# Lecture: Reading a Binder's Face Against a PTS EIIB Type-4 Domain

How does a small helical protein hold on to its target, and which of its side chains matter? The target is a PTS EIIB type-4 domain-containing protein from Bacillota; the binder is a minibinder. No laboratory data stand behind what follows: both the structures and the judgments of binding are computed, the latter by scoring interfaces that a model built.

Target sequence: MAKISLVRVDFRLIHGQVVAKWLKQTQATKIIIVNSTLAKDPTMSNIYKMATPANVKCSIVDIDTFVAAWEKNQLGEGIALILFKDVGTTVQAWKKGFPLEQLQIGGLGAGPGRKAVYQNMTLNKEDAAMLKELSGGGVKVFFQATPEDKQMEFEKVDLNF

Starting binder sequence: DKEEERFIYIAAKVLKREFEKFKDMTEEEIYELVKSNLKKNWKMVKTDPKFRKLYEKMKKENQ

Predicted complex (target, then binder):
């Protein structure tokens, strides 16, 4: 059974030193990117694997493969950092049976219908509703971009949608 | 050695120029990242047709 050290939403997935800092902080032995589009793109999958340090195994899978791996053997062994690009994919995995105790919102970018709710992190109405559903289901949802940042609990953020 | 150093140097330049994921990293940071898993990264360049094409173009530009 893998130890799930972090479940993070970051619209950039692996970028710069931010992911390296989180891998070091969590002592992750593997990173699992759950993204169906990326799982079908061999070149971009290779790019993300190249962006991963040698001591960390990078797997890129779609939602159904991810949930099946959890059901089969709880993601195998080691210390896993789970990475989603958006809130919607995270909620789909959770509703399909992936147990989620905590969810870090590490990066969500600007766009139409999106409002900054904490620092540069944005939500639209759909994201806010999904995070409320997670929180209401007992998931601790918090905002944190880097290990040096303090956590900001979702429940303390003013959502004026 | 020299061939490995050339590979790492060229691959880092391709990553920085062609891929948004690396735009915020310095070439030195990307160099160390590529170097950290050289055998795997070299194999990926040889087997991924799109990256191989970008690599060979960058290699010619840096001759």
């Amino acid at each position: 059974m893998a130890k799930i050290s972090l479940v993070r939403v970051d619209f950039r997935l692996i970028h710069g030193q931010v992911v390296a800092k989180w891998l070091k902080q969590t002592q992750a032995t593997k990173i699992i990117i759950v993204n169906s589009t990326l799982a079908k793109d061999p070149t971009m999958s290779n790019i993300y694997k190249m962006a991963t340090p040698a001591n960390v195994k990078c797997s890129i899978v779609d939602i159904d493969t991810f949930v099946a791996a959890w059901e089969k053997n709880q993601l195998g062994e080691g210390i896993a950092l789970i990475l989603f690009k958006d809130v919607g994919t995270t909620v789909q995995a959770w509703k399909k049976g992936f147990p989620l105790e905590q969810l870090q919102i590490g990066g969500l970018g600007a766009g139409p219908g999106r409002k900054a709710v904490y620092q540069n992190m944005t939500l639209n109405k759909e994201d806010a509703a999904m995070l409320k559903e997670l929180s209401g289901g007992g998931v601790k949802v918090f905002f944190q971009a880097t290990p040096e940042d303090k956590q900001m609990e979702f429940e303390k953020v003013d959502l004026n949608f | 050695d020299k061939e490995e150093e050339r590979f790492i140097y060229i691959a880092a330049k391709v990553l920085k120029r062609e891929f948004e994921k690396f735009k915020d990293m310095t070439e030195e940071e990307i160099y160390e990242l590529v170097k950290s898993n050289l055998k795997k990264n070299w194999k990926m360049v040889k087997t991924d047709p799109k990256f191989r094409k970008l690599y060979e173009k960058m290699k010619k530009e840096n001759q």

The starting design lays a loop and its second helix over a target helix running from Pro42 to Ala51. Binder Phe19 and Phe22, in the loop, cover target Ile47, with Met44 and Ala51 to either side. Binder Asp24 forms a salt bridge with target Arg12. From the second helix, Leu33, Asn37, Asn41 and Met44 reach Ala51, Ala54 and Met50, while Asp48, Lys50 and Phe51 close the far edge around Thr43. This design is the first template, and each step tests edits on the best design so far.

## 1. Phenylalanine at 15, methionine at 50

Q: What happens with phenylalanine in place of Leu15, in the binder's first helix, and methionine in place of Lys50, at its third?

A: The pair is predicted to be damaging, so the template stays. Leu15 rests on target Met50 and Lys50 lies along target Thr43; neither replacement settles into a dependable position. Perhaps the bulkier ring fits poorly by Met50, but the two edits cannot be separated.

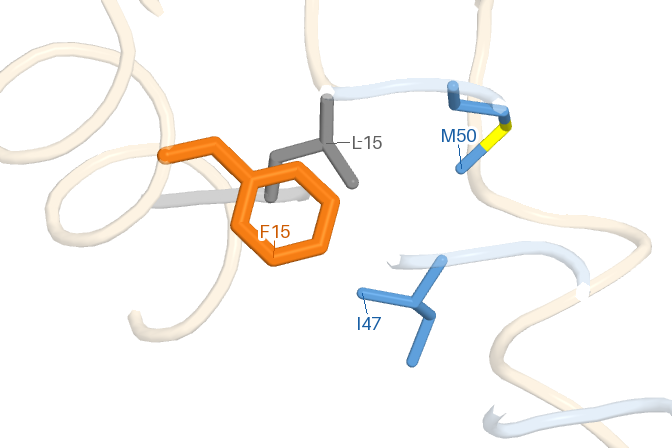
Phenylalanine in place of Leu15 in orange, the old side chain in gray, and target residues Ile47 and Met50 in blue. The close-ups each come from a single predicted structure, whose polar contacts are dashed; the text counts only contacts that most of the models share.

## 2. Arginine at 29, isoleucine at 36

Q: Both of these sites are in the second helix. What do arginine in place of Glu29 and isoleucine in place of Ser36 do?

A: Together they are predicted to be damaging, and the template is unchanged. Glu29 only grazes target Gln17, and Ser36 only grazes target Ala54. The model cannot place either new side chain reliably. With so little contact to lose, the old interface does not explain the result.

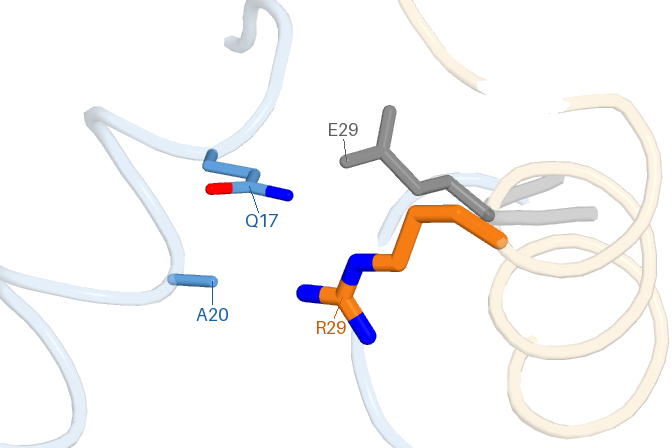
Arginine in place of Glu29, laid onto the earlier design's pose, with target residues Gln17 and Ala20.

## 3. Proline at 21

Q: Lys21 sits in the binder's loop, between Glu20 and Phe22. What if proline takes its place?

A: This edit is predicted to be strongly advantageous, and it joins the template. Lys21 leans on target Tyr48; Pro21 covers both Tyr48 and Ile47. Next door, binder Glu20 gains a salt bridge with target Arg12, while binder Lys40 gives up its hydrogen bond to the backbone of target Lys49. A likely reason is that a compact nonpolar residue suits Ile47 better than a charged one.

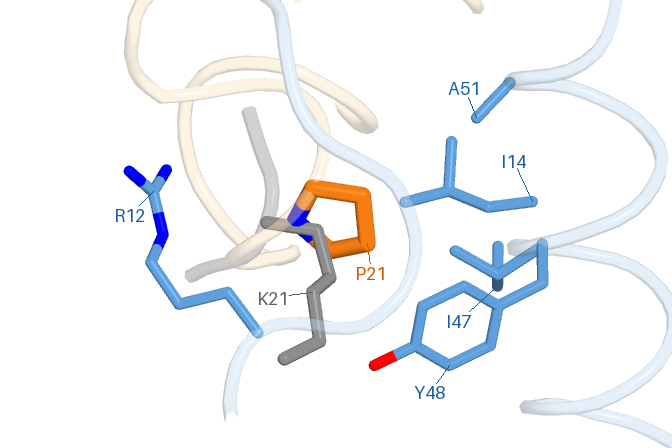
Proline in place of Lys21, with target residues Arg12, Ile14, Ile47, Tyr48 and Ala51.

## 4. Glycine at 21

Q: Does the same loop position accept glycine in place of Pro21?

A: No: the edit is predicted to be severely damaging, and proline stays in the template. Gly21 leaves Ile47 and Tyr48 and merely brushes target Ile14 and His15. The Glu20 salt bridge with Arg12 disappears too, though binder Leu15 picks up Ile47. Presumably glycine, with no side chain, has nothing to cover the nonpolar surface.

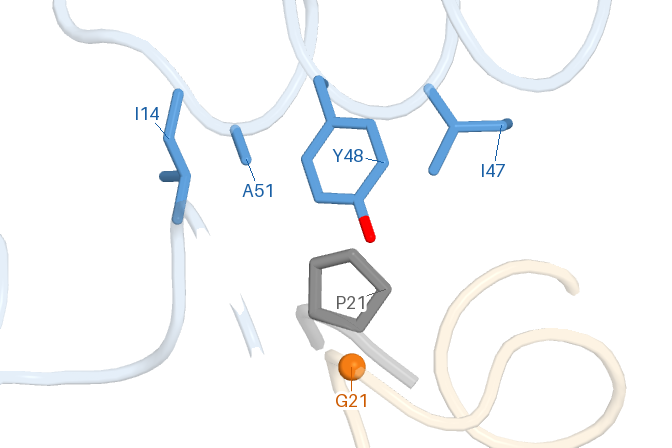
Glycine in place of Pro21, with target residues Ile14, Ile47, Tyr48 and Ala51.

## 5. Asparagine at 19, methionine at 33

Q: Phe19 is a loop residue and Leu33 belongs to the second helix. How do asparagine in place of Phe19 and methionine in place of Leu33 fare?

A: The combination is predicted to be severely damaging, and neither edit is kept. Phe19 covers target Met44 and Ile47, and Leu33 covers target Ala51; the replacements have no trustworthy placement. Polar asparagine is probably a poor match for Met44 and Ile47, but the share owed to methionine stays unknown.

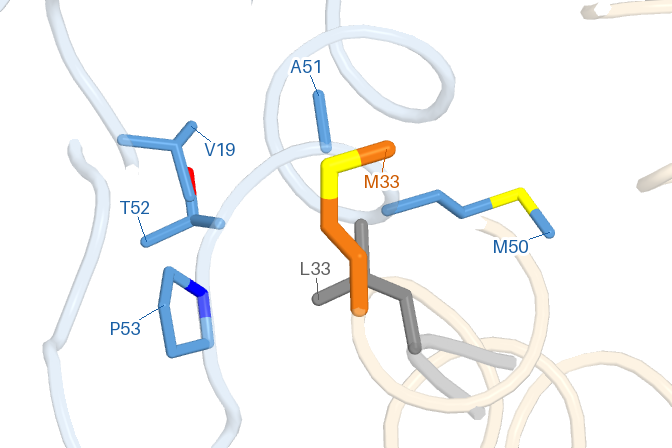
Methionine in place of Leu33, laid onto the earlier design's pose, with target residues Val19, Met50, Ala51, Thr52 and Pro53.

## 6. Phenylalanine at 31 and at 44

Q: Two second-helix residues change at once, with phenylalanine in place of Tyr31 and phenylalanine in place of Met44. What follows?

A: The pair is predicted to be advantageous, and both edits enter the template. Position 31 has no lasting contact with the target before or after. Met44 touches target Asn46 and Met50; Phe44 keeps those and adds Thr43 and Ile47. The broader aromatic surface may account for the gain, though no variant tests it apart from the edit at 31.

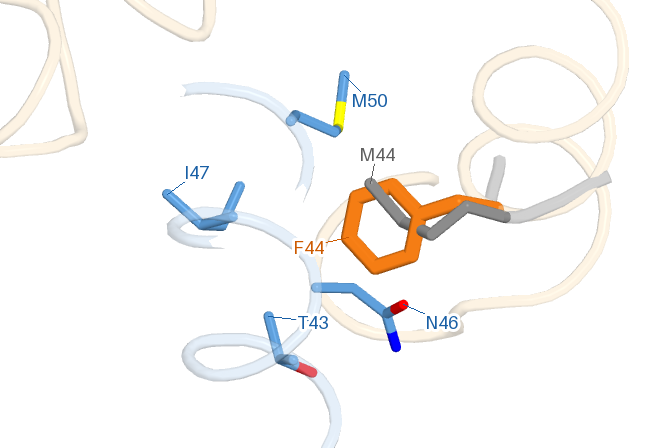
Phenylalanine in place of Met44, with target residues Thr43, Asn46, Ile47 and Met50.

## 7. Glutamate at 19, lysine at 41

Q: Now charge is brought to two sites, with glutamate in place of Phe19 in the loop and lysine in place of Asn41 in the second helix. Can the interface take it?

A: These edits are predicted to be severely damaging, so the template holds. Phe19 lies over target Met44 and Ile47, and Asn41 over target Met50. Neither charged side chain finds a reliable position. Charge beside nonpolar residues is the probable trouble, without showing which edit costs more.

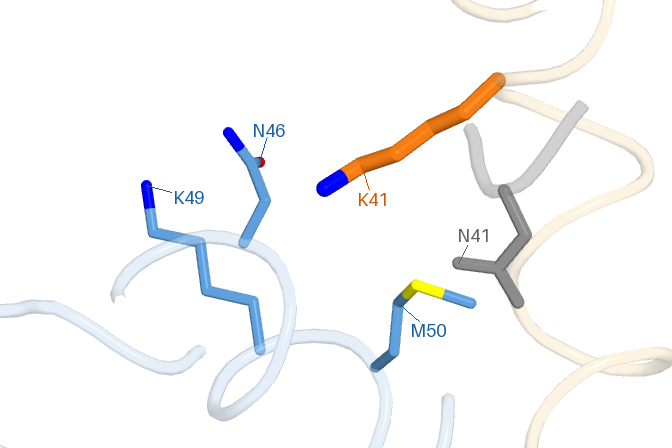
Lysine in place of Asn41, laid onto the earlier design's pose, with target residues Asn46, Lys49 and Met50.

## 8. Glutamate at 36

Q: Ser36 returns, this time by itself. What does glutamate in its place change?

A: Very little: the edit is predicted to be tolerated, with no clear gain, and the template keeps Ser36. Both residues just skim target Ala54. Nearby, the side chain of binder Asn37 gains a hydrogen bond to the backbone of target Thr52, while binder Phe51 lets go of target Ile47. These changes may offset each other.

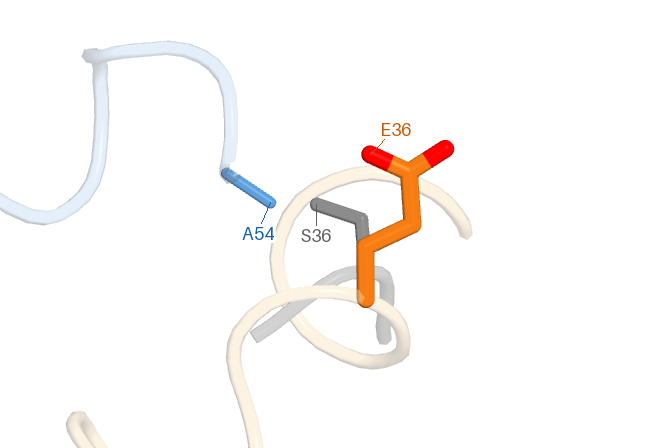
Glutamate in place of Ser36, with target residue Ala54.

## 9. Tryptophan at 21, glutamate at 50

Q: What if the loop carries a much larger ring, tryptophan in place of Pro21, while glutamate stands in place of Lys50 in the third helix?

A: The pair is predicted to be severely damaging, and the template does not move. Yet Trp21 touches more than Pro21 did: Ile14, His15 and Met44 as well as Ile47 and Tyr48, plus a backbone-to-backbone hydrogen bond with target Gly16. Binder Asp24 also gains a hydrogen bond to that residue's backbone. Against this, Glu20 loses its salt bridge with Arg12, Phe22 leaves Met50, and Glu50 has only a faint touch on Thr43. The large ring may disturb its neighbors, but the contacts do not settle the matter.

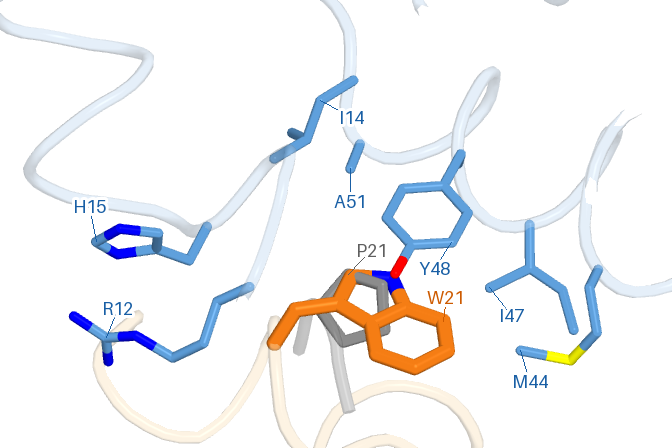
Tryptophan in place of Pro21, with target residues Arg12, Ile14, His15, Met44, Ile47, Tyr48 and Ala51.

## 10. Glutamine at 29, methionine at 41

Q: In the second helix, glutamine goes in place of Glu29 and methionine in place of Asn41. Which way does the prediction move?

A: The two are predicted to be advantageous, and both join the template. Glu29 gives up a hydrogen bond to target Gln17, and Gln29 makes no lasting contact. Met41 stays on target Met50, as Asn41 was. Asn37 now reaches Met50 and hydrogen-bonds to the backbone of Thr52, and Asp24 does the same to the backbone of Gly16; Leu15 and Phe44 move off Met50. A nonpolar side chain plausibly suits Met50 better, but the edits are not isolated.

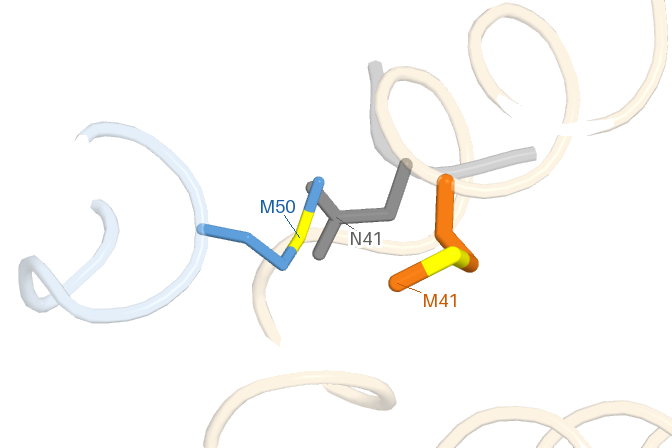
Methionine in place of Asn41, with target residue Met50.

## 11. Phenylalanine at 41

Q: If a nonpolar residue can sit at 41, is an aromatic one, phenylalanine in place of Met41, just as good?

A: It is predicted to be severely damaging, and Met41 remains. Phe41 still rests on target Met50, and Phe44 returns to it. Asn37, however, loses its contacts with Met50 and Ala54 and its hydrogen bond to the Thr52 backbone. The inference is that the bulkier ring crowds out Asn37's contacts.

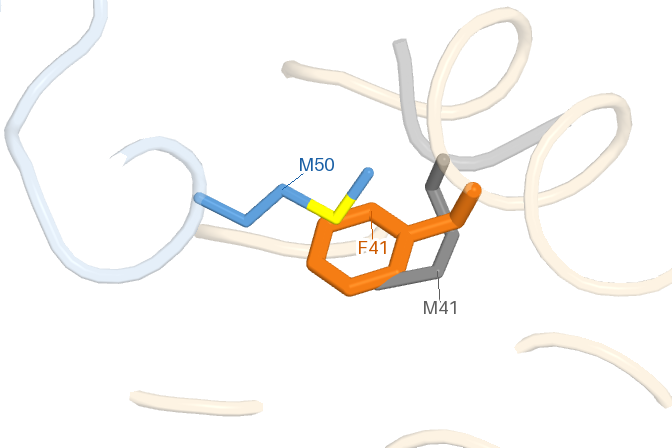
Phenylalanine in place of Met41, with target residue Met50.

## 12. Aspartate at 20, glutamine at 22

Q: Aspartate in place of Glu20 keeps the charge but shortens the side chain; glutamine in place of Phe22 trades a ring for a polar group. What does the loop make of them?

A: Together they are predicted to be severely damaging, and the template stands. Glu20 holds the salt bridge with target Arg12, and Phe22 covers Ile47, Met50 and Ala51. Neither newcomer is placed with any certainty. Glutamine's polarity probably suits that nonpolar patch badly; how much aspartate contributes is unclear.

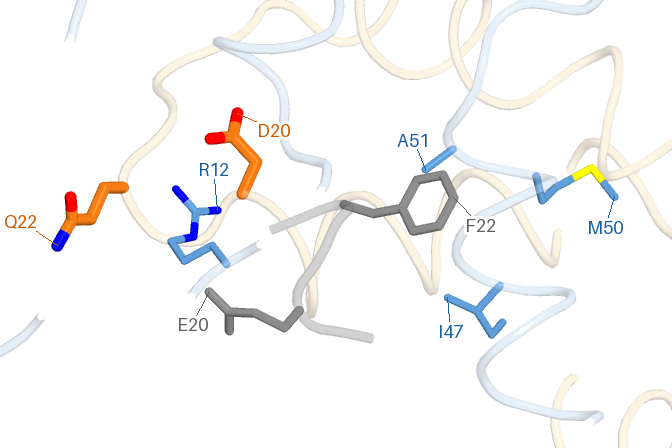
Glutamine in place of Phe22 and aspartate in place of Glu20, laid onto the earlier design's pose, with target residues Arg12, Ile47, Met50 and Ala51.

## 13. Glutamate at 24, leucine at 41

Q: Here the changes are conservative, with glutamate in place of Asp24 in the loop and leucine in place of Met41 in the second helix. Are they close enough?

A: The pair is predicted to be damaging, and the template is retained. Glu24 keeps the salt bridge with Arg12 but not the hydrogen bond to the Gly16 backbone. Leu41 still covers Met50, yet Asn37 loses its Thr52 hydrogen bond and its contact with Ala54. Lost polar contacts may explain the drop, despite new ones from Gln29 to target Gln17 and from Phe44 to Met50.

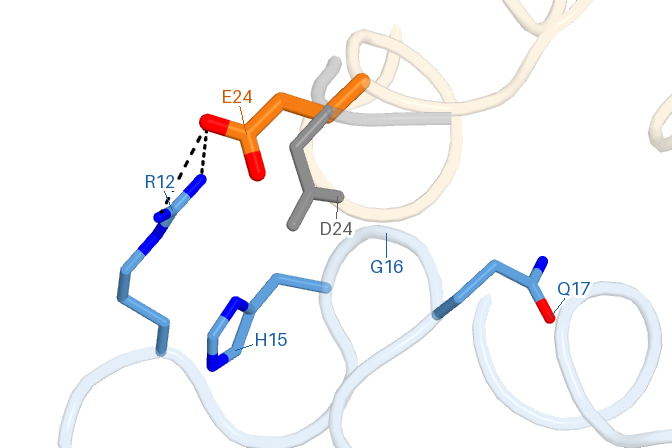
Glutamate in place of Asp24, with target residues Arg12, His15, Gly16 and Gln17.

## 14. Tyrosine at 33 and at 51

Q: What do two tyrosines bring, one in place of Leu33 in the second helix and one in place of Phe51 in the third?

A: They are predicted to be damaging as a pair, and neither is adopted. Leu33 covers target Ala51 and Pro53, whereas Tyr33 shifts to Met50. Phe51 sits on Ile47, whereas Tyr51 hardly meets Thr43. Phe19 gains Thr43 and Phe44 gains Met50, but Asp24 and Met25 both lose Gly16, and Asn37 loses Met50. The added polar hydroxyls may fit these nonpolar sites less well.

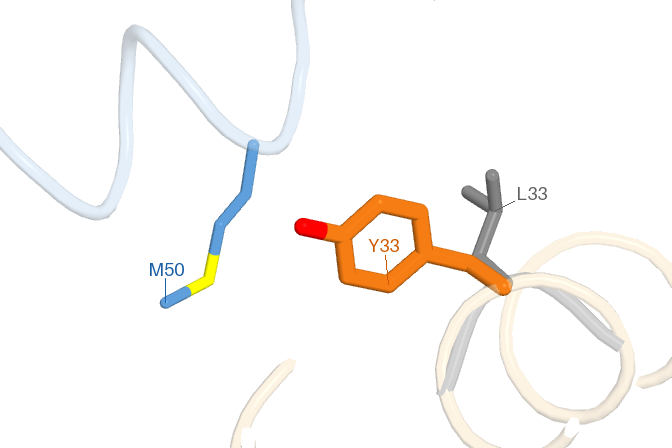
Tyrosine in place of Leu33, with the old binder laid onto the new pose, and target residue Met50.

## 15. Glutamine at 37, tryptophan at 51

Q: How does the template respond to glutamine in place of Asn37, one step longer in the second helix, and tryptophan in place of Phe51, a larger ring in the third?

A: The pair is predicted to be severely damaging, leaving the template as it was. Asn37 touches Met50 and Ala54 and hydrogen-bonds to the Thr52 backbone; Phe51 covers Ile47. Both replacements lack a dependable position. Extra size at either site could be the cause, and the step cannot say which.

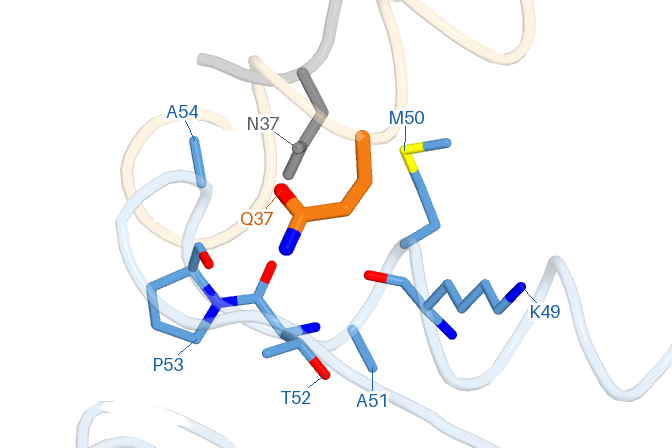
Glutamine in place of Asn37, laid onto the earlier design's pose, with target residues Lys49, Met50, Ala51, Thr52, Pro53 and Ala54.

## 16. Alanine at 20, tyrosine at 48

Q: Finally for the charged loop residues, what if alanine stands in place of Glu20 and tyrosine in place of Asp48?

A: This pair is predicted to be severely damaging, and the template is kept. Ala20 barely meets Arg12, where Glu20 had a salt bridge. Tyr48 stays against Thr43 but exchanges its hydrogen bond there for one to Asn46. Elsewhere Met25 gains target Val19, Asn37 loses Met50, and Lys50 loses Thr43. Loss of the charge pairing with Arg12 is a likely contributor, not a proven sole cause.

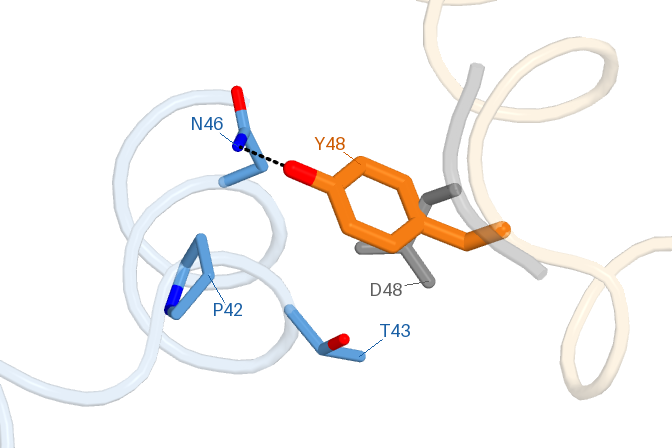
Tyrosine in place of Asp48, with target residues Pro42, Thr43 and Asn46.

## The design that stands

The best design carries proline at 21, glutamine at 29, phenylalanine at 31 and 44, and methionine at 41. It is predicted to bind far better than the starting design.

Final binder sequence: DKEEERFIYIAAKVLKREFEPFKDMTEEQIFELVKSNLKKMWKFVKTDPKFRKLYEKMKKENQ

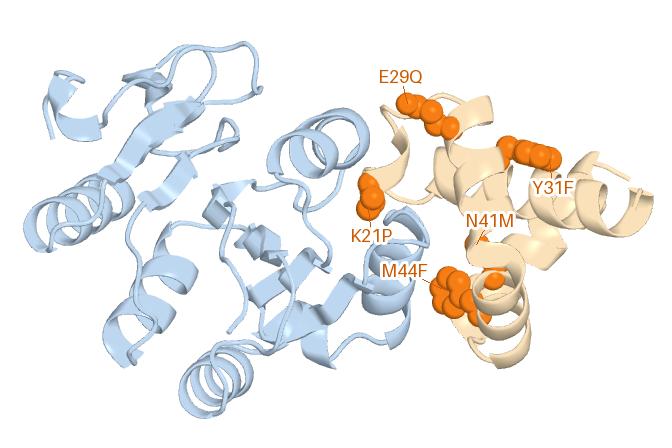
The whole final complex, target in pale blue and binder in pale orange, with the side chains that differ from the start as orange spheres.

## What this target wants from a binder

The predictions favor a nonpolar center over target Ile47, Met50 and Ala51, framed by polar contacts. At 21, the clearest case, compact proline is favored over lysine and glycine; tryptophan also fails, though alongside another edit. Phenylalanine at 19 and 22 looks worth keeping, since every polar or charged replacement tried there falls within a losing pair. Methionine at 41 is favored over phenylalanine on direct evidence, and over leucine only tentatively. Phenylalanine at 44 arrives in a winning pair, so its credit is probable rather than settled. Leucine at 33 and phenylalanine at 51 are likewise best left alone.

Around that center, the predictions favor an acid at 20 and at 24 to face target Arg12. Glutamate at 20 and aspartate at 24 are the safer choices, because their shorter or longer relatives appear only in losing pairs. Asparagine at 37 should be free to reach the backbone of Thr52, and aspartate at 48 to meet Thr43. Position 36, at the rim, accepts glutamate without clear benefit.

What to avoid, then, is polarity or charge over the nonpolar center, and bulk that displaces neighbors. More contact is not automatically better, as tryptophan at 21 and phenylalanine at 41 both warn. All of this remains prediction until binding is measured.